# A nanobody against a Bacteroidota MmcQ/YjbR family DNA-binding protein

Target: MEVEEFREMVFSFPHVVENPHFDRQAFKAQGKRIFTTLHQKSGTANLKLSPEEQATFCAFEGNVIYPVANKWGQQGWTTFEIAEVPGELMLNALESAYNASLR

Starting nanobody, numbered sequentially along the chain: QVQLQESGGGLVQPGGSLRLSCTASESFVIIYTMGWYRQISGKERELVARIEFFLGKTDYSDSVKGRFTITRDNTKNTVYLQMNSLKRGDTAVYYCNARIFWGGRRYNIWGQGTQVTVSS

Backbone model:
Amino acid sequence: MEVEEFREMVFSFPHVVENPHFDRQAFKAQGKRIFTTLHQKSGTANLKLSPEEQATFCAFEGNVIYPVANKWGQQGWTTFEIAEVPGELMLNALESAYNASLR
Amino acid sequence: QVQLQESGGGLVQPGGSLRLSCTASESFVIIYTMGWYRQISGKERELVARIEFFLGKTDYSDSVKGRFTITRDNTKNTVYLQMNSLKRGDTAVYYCNARIFWGGRRYNIWGQGTQVTVSS
Repeated sequence: MEVEEFREMVFSFPHVVENPHFDRQAFKAQGKRIFTTLHQKSGTANLKLSPEEQATFCAFEGNVIYPVANKWGQQGWTTFEIAEVPGELMLNALESAYNASLR
Repeated sequence: QVQLQESGGGLVQPGGSLRLSCTASESFVIIYTMGWYRQISGKERELVARIEFFLGKTDYSDSVKGRFTITRDNTKNTVYLQMNSLKRGDTAVYYCNARIFWGGRRYNIWGQGTQVTVSS
């Protein structure tokens, strides 16, 4: 999928705001924690997943979903190669990350 | 314009079984989750079971775990709910639900509902 479609999916969730952070865009529900970031230059998104869901999504073939390095990955931050991920997968993952960010 | 076609409801005795099916009409939208909710008379609509389309992850309400099984036909937008060991408390209208993404927005699409009655 394209980066612009990813952005549309992110903004389809309630009350999402975008804030620049270095070379990334960070997304969160207003007043809540960041649930995803976008690195537009590389076409990657990081999503905050539970460790259990991280393991599930990282089982997707092709090495296109993988934990972020170091303790961030251990806490559930997961990199998605946007161009290589089916839309229904991305929506399932975004919904999970969004809902977790509300708690 | 996604429409849901439900079937399989009816009257059954306690301890019996029914199988519901739901097919989403063909469209150029992303369908990412399907499932069933039910409305027991006098109560609000509640989740029964759902399945995420990509990894097949399922979620069940506690009241149906071990008795109901949701599955998907991977070749089409159809889900099935196998309902075993039915109890009088399972009597409800069962509504198919699909979560879709279209035009930059997420939508819940609902079926017309099918009556399941568990009675001797």

All structures here are computer models, and the effects on binding are predicted from them rather than measured.

## Salt bridges and aromatic contacts

The first variant combines Arg99Gln and Arg106Lys in the binder's CDR3. Both arginines form salt bridges with target Glu95, and Arg106 also hydrogen-bonds to target Ser12 and lies against Phe13. Predicted affinity falls sharply, and the complex cannot be modelled reliably. Glutamine has no charge and lysine lacks the flat guanidinium group, so either could be responsible. The starting design remains the reference, the best design so far.

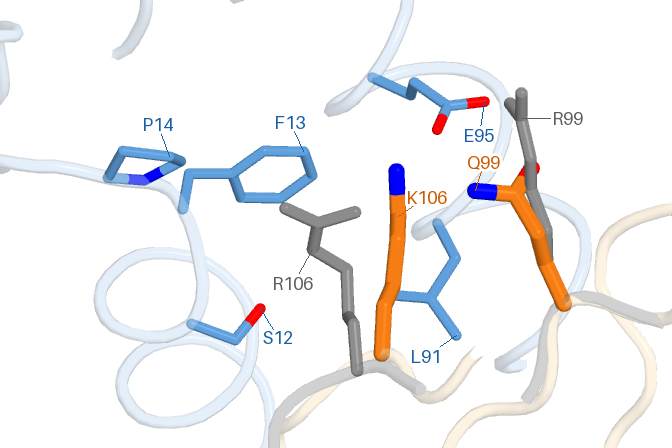
Arg106Lys and Arg99Gln overlaid on the reference pose near target Ser12, Phe13 and Glu95, with old side chains gray, new ones orange and target residues blue. In every panel, a dashed line is a polar contact in that particular model; the text goes by what most predictions agree on, which may be fewer bonds.

Lys57Tyr replaces a CDR2 lysine paired with target Glu53, while Gly104Asn alters a CDR3 glycine that grazes target Glu8 and Ser12. The pair is predicted to be very damaging. Tyrosine cannot keep the salt bridge, and asparagine may crowd the loop.

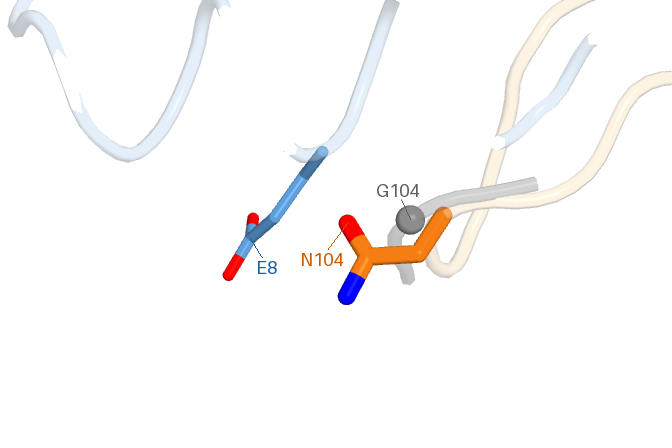
Gly104Asn beside target Glu8.

Phe54Ala removes a CDR2 ring that rests on target Phe60, Pro86, Glu88 and Leu89. It comes with Trp102Glu, at a position without steady contact. This is predicted to weaken binding greatly. Uncovering a mostly hydrophobic patch is the likelier cause, although the tryptophan could support CDR3.

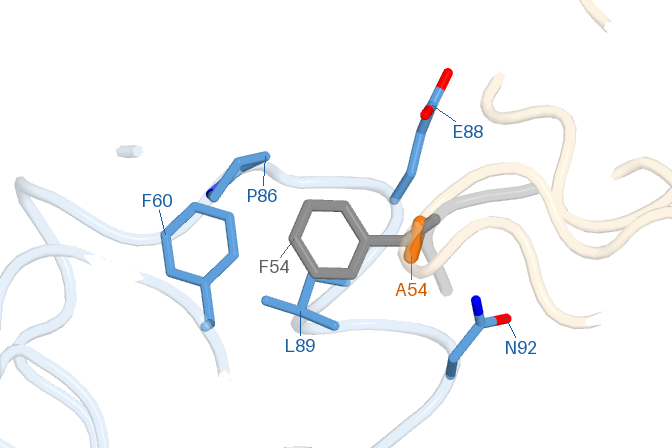
Phe54Ala with target Phe60, Pro86, Leu89 and Asn92.

## CDR1 and the helix from Gly87 to Glu95

Thr33Val takes away a hydrogen bond to target Asn92, and Arg105Val replaces a residue that only brushes target Ser12. Both are predicted to be tolerated, with essentially no change, and the reference stays. Val33 has marginal contact with Asn92 and Glu95, and Val105 with Ser12, so the threonine's hydrogen bond seems dispensable.

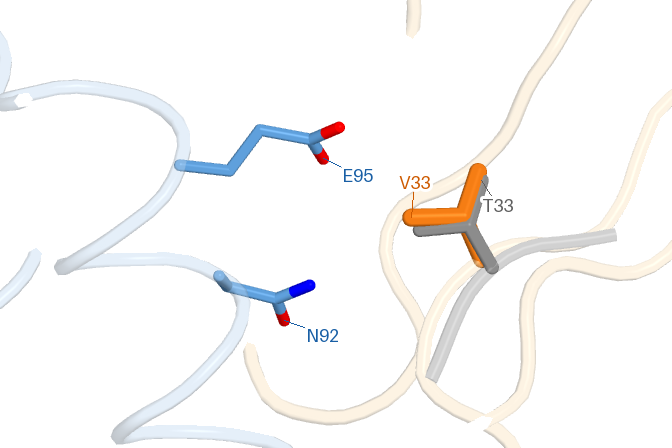
Thr33Val near target Asn92 and Glu95.

The next variant pairs Thr33Trp, at that same Asn92 contact, with Ile30Asn, where isoleucine covers target Gly87, Glu88 and Leu91. Predicted affinity falls a long way. An indole may be too large for position 33, and an amide is a poor partner for leucine.

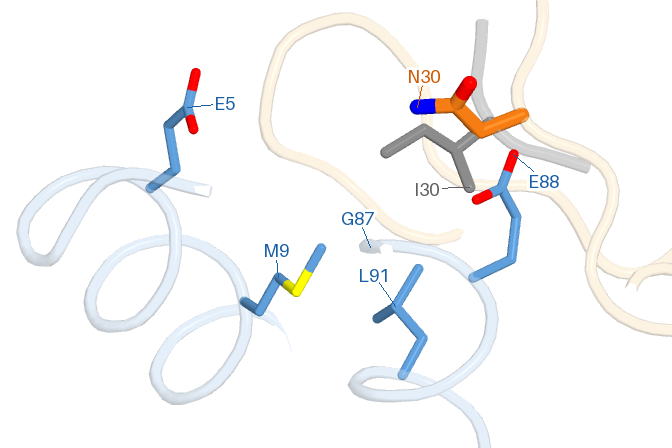
Ile30Asn facing target Gly87, Glu88 and Leu91.

Ile30Pro alters that contact too, alongside Gly104Met near target Glu8 and Ser12. The combination is predicted to weaken binding severely. Proline has less reach than isoleucine, and methionine needs room that glycine does not. Like the other heavily weakened variants, this one yields no trustworthy complex, so these explanations are inferences.

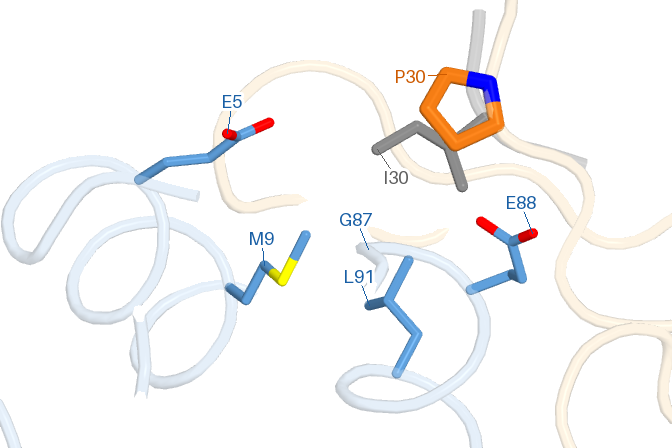
Ile30Pro overlaid on the reference pose by target Gly87, Glu88 and Leu91.

## The loops around Leu89 and Asn92

Phe53Tyr adds a hydroxyl to a CDR2 ring that only skims target Asn92, and Met34Trp enlarges a residue with no steady contact. Predicted affinity rises, and this variant becomes the reference. Tyr53 lies against target Glu88 and Leu89 and makes a backbone hydrogen bond to Asn92. Binder Phe54 trades Glu88 for Thr56, while Leu55 loses its hold on Thr56 and Ile30 on Leu91. The better-seated ring plausibly explains the gain, but Trp34, still off the interface, could help by reshaping the loops.

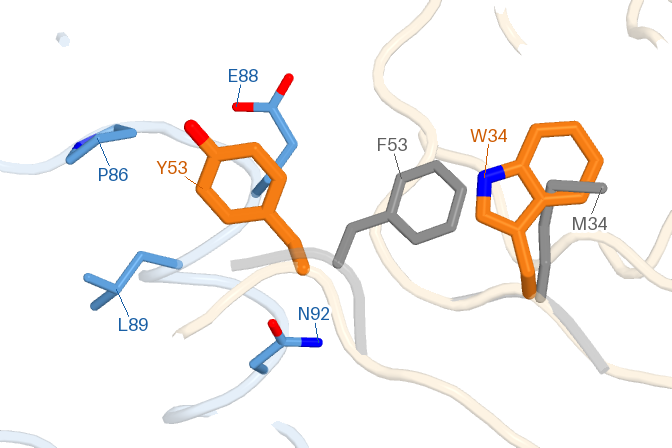
Phe53Tyr and Met34Trp, with target Glu88, Leu89 and Asn92.

Tyr32Val shrinks a CDR1 residue that covers target Glu88 and Leu91 and makes a backbone hydrogen bond to Asn92. Arg99Pro accompanies it, at the Glu95 salt bridge. Together they are predicted to be highly damaging. Valine probably leaves the helix uncovered, while proline removes a charge and constrains the base of CDR3.

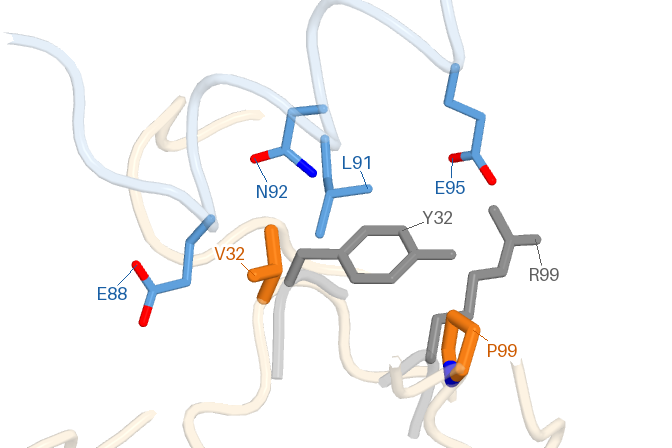
Tyr32Val and Arg99Pro overlaid on the reference pose by target Glu88, Leu91, Asn92 and Glu95.

Tyr53Arg replaces the ring on target Glu88 and Leu89, and Leu55Val shortens a side chain now only just reaching target Thr56. Predicted affinity falls steeply. Arginine might seem to suit Glu88, but the ring's broad contact with Leu89 may matter more.

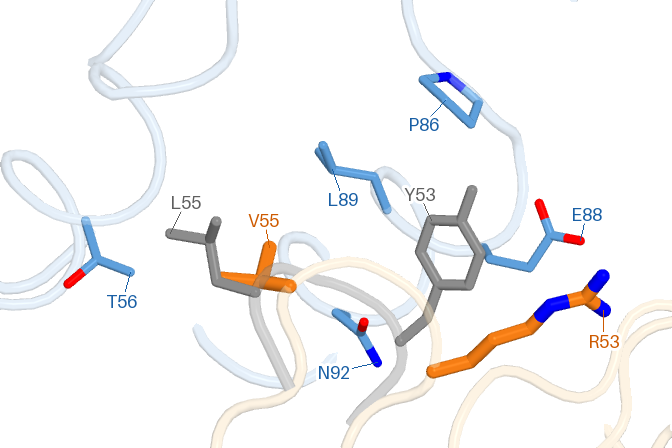
Tyr53Arg and Leu55Val overlaid on the reference pose near target Thr56, Glu88 and Leu89.

Glu52Asp shortens a binder residue that touches target Asn92 and sits near the like charge of Glu95. Phe54Gly strips a side chain now contacting target Thr56, Phe57, Phe60 and Leu89. The variant is predicted to weaken binding drastically. As with alanine at 54, an emptied hydrophobic site is the natural suspect, though aspartate may contribute.

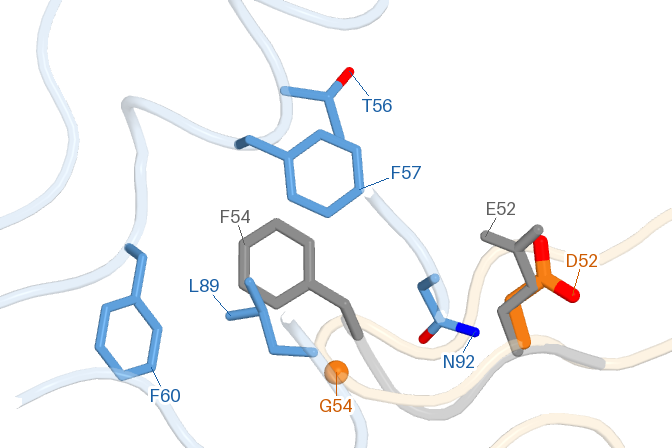
Phe54Gly and Glu52Asp overlaid on the reference pose with target Phe57, Phe60, Leu89 and Asn92.

## The surface between Glu8 and Leu91

Ile31Ala and Gly104Phe change two binder residues with only glancing contacts, to target Glu88 and to Glu8 and Ser12 respectively. The pair is predicted to be severely damaging. Lost contacts hardly explain this; perhaps the glycine permits a tight turn or close approach, or the isoleucine supports CDR1.

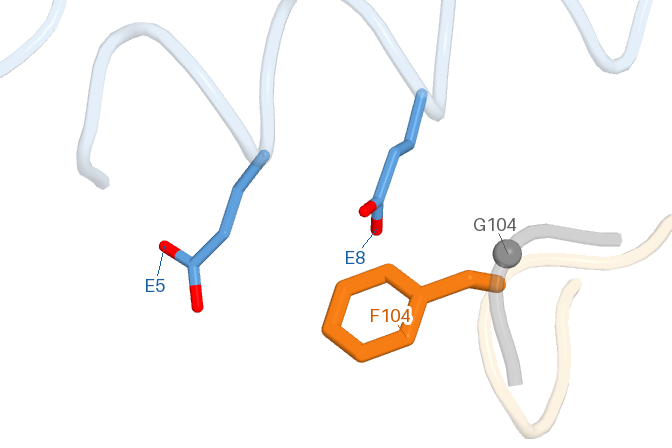
Gly104Phe near target Glu5 and Glu8.

Tyr32Trp, Tyr53Lys, Phe54Trp and Phe101His arrive together. The first three original rings cover the target from Glu88 and Leu91 across to Phe60, and Phe101 rests on target Glu8, Met9 and Leu91. Predicted affinity falls heavily. The tryptophans may overfill their sites, and lysine and histidine bring polarity to hydrophobic ones, but the effects cannot be separated.

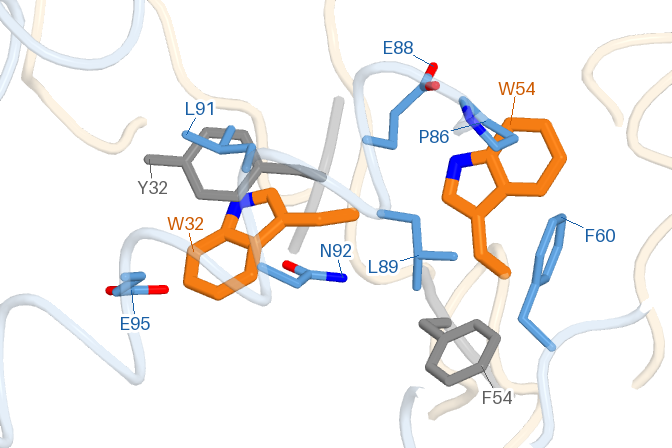
Phe54Trp and Tyr32Trp with target Phe60, Glu88, Leu89 and Leu91.

Ile30Leu moves the branch point of a side chain that now touches only target Gly87 and Glu88, and Tyr107Gln changes a residue without steady contact. This is predicted to strengthen binding, and both substitutions enter the reference. Leu30 regains target Leu91, Tyr53 adds Pro86, and binder Glu52 no longer sits close to Glu95. Branching farther from the backbone probably fits this hydrophobic surface better, though Gln107 may act indirectly.

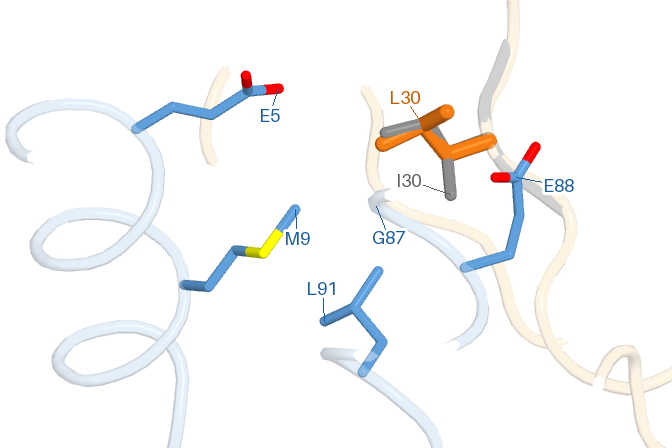
Ile30Leu against target Gly87, Glu88 and Leu91.

## CDR1 and the CDR2 tip near Thr56

Phe28Glu and Val29Pro change residues with no steady contact. They come with Thr33Ser, at the hydrogen bond to target Asn92, and Leu55Pro, at the light contact with target Thr56. The set is predicted to be advantageous and becomes the reference. Pro55 settles against Thr56, while positions 28, 29 and 33 make no steady contact. Binder Glu52 now hydrogen-bonds to Asn92, although it is again near Glu95, and the salt bridge from Lys57 to target Glu53 disappears. The prolines may stiffen the loops favorably, but no single substitution can take the credit.

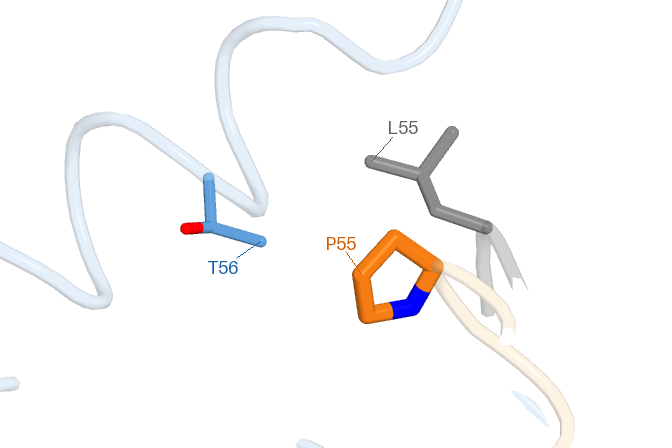
Leu55Pro beside target Thr56.

Leu30Glu and Tyr32Gln replace two residues that both cover target Glu88 and Leu91. They are predicted to weaken binding greatly. Both give up hydrophobic surface, and Glu30 would probably be repelled by Glu88.

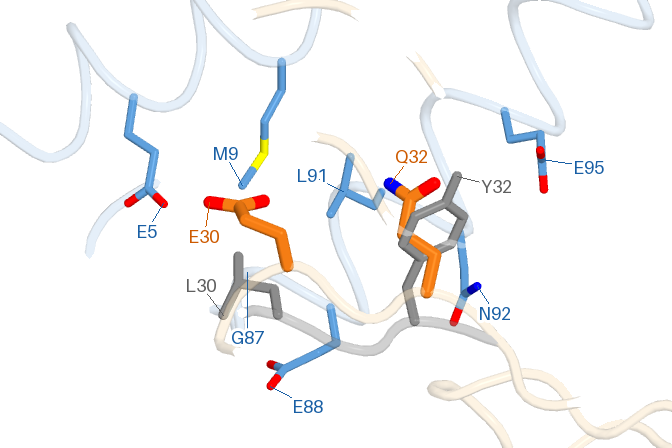
Leu30Glu and Tyr32Gln overlaid on the reference pose by target Glu88, Leu91 and Asn92.

Tyr32Asp alters the same ring, with Gly104Arg at the edge near target Glu8 and Ser12. Predicted affinity falls far below the reference. Aspartate would bring like charge toward Glu88, and arginine, though complementary to Glu8, may not fit where glycine does.

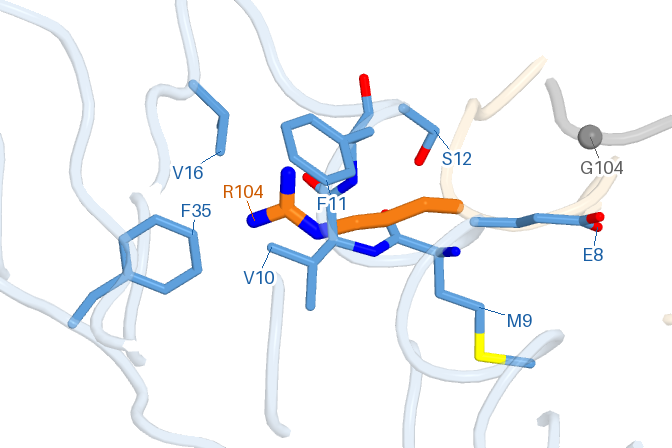
Gly104Arg overlaid on the reference pose near target Glu8, Met9 and Ser12.

Another variant combines Ile31Gly, Tyr53Arg, Pro55Glu and Arg99Lys. Tyr53 covers target Pro86, Glu88 and Leu89, and Pro55 meets Thr56, whereas Ile31 and by now Arg99 only graze Glu88 and Glu95 respectively. It is predicted to be strongly damaging. Losing the ring and loosening two loops are both plausible causes.

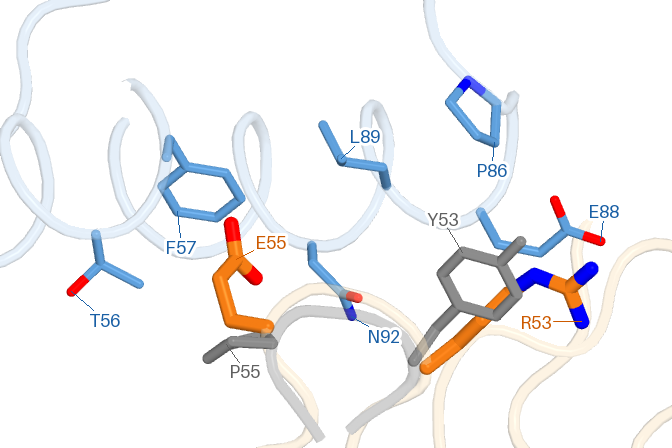
Tyr53Arg and Pro55Glu overlaid on the reference pose with target Thr56, Pro86, Glu88 and Leu89.

## What the target's surface asks for

The best design carries Phe28Glu, Val29Pro, Ile30Leu, Thr33Ser, Met34Trp, Phe53Tyr, Leu55Pro and Tyr107Gln. Its interface is modelled with confidence, and its predicted affinity is far above that of the start.

Final sequence: QVQLQESGGGLVQPGGSLRLSCTASESEPLIYSWGWYRQISGKERELVARIEYFPGKTDYSDSVKGRFTITRDNTKNTVYLQMNSLKRGDTAVYYCNARIFWGGRRQNIWGQGTQVTVSS

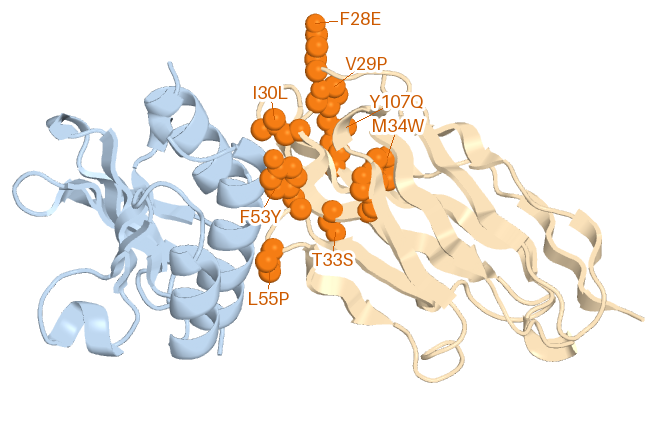
The final complex, with the target pale blue, the binder pale orange and side chains that differ from the start as orange spheres.

The predictions favor hydrophobic and aromatic cover for the target's Gly87 to Glu95 helix and its surroundings. On the binder, Leu30 and Tyr32 cover Glu88 and Leu91, Tyr53 spans Pro86 to Leu89, Phe54 meets Phe57, Phe60 and Leu89, and Phe101 bridges Met9 and Leu91. Proline suits position 55, beside Thr56. Target Asn92 is the polar hub, with backbone hydrogen bonds from binder positions 32, 53 and 54 and another bond from Glu52. Arg106 holds target Ser12 and Phe13, while the starting salt bridges fade as predicted affinity rises.

The predictions also favor a small residue at 33 and keeping glycine at 104. They argue against shrinking the interface rings or putting polar or charged side chains on the hydrophobic sites, even beside Glu88. Because every variant carries several substitutions, these preferences are patterns across the run rather than isolated effects.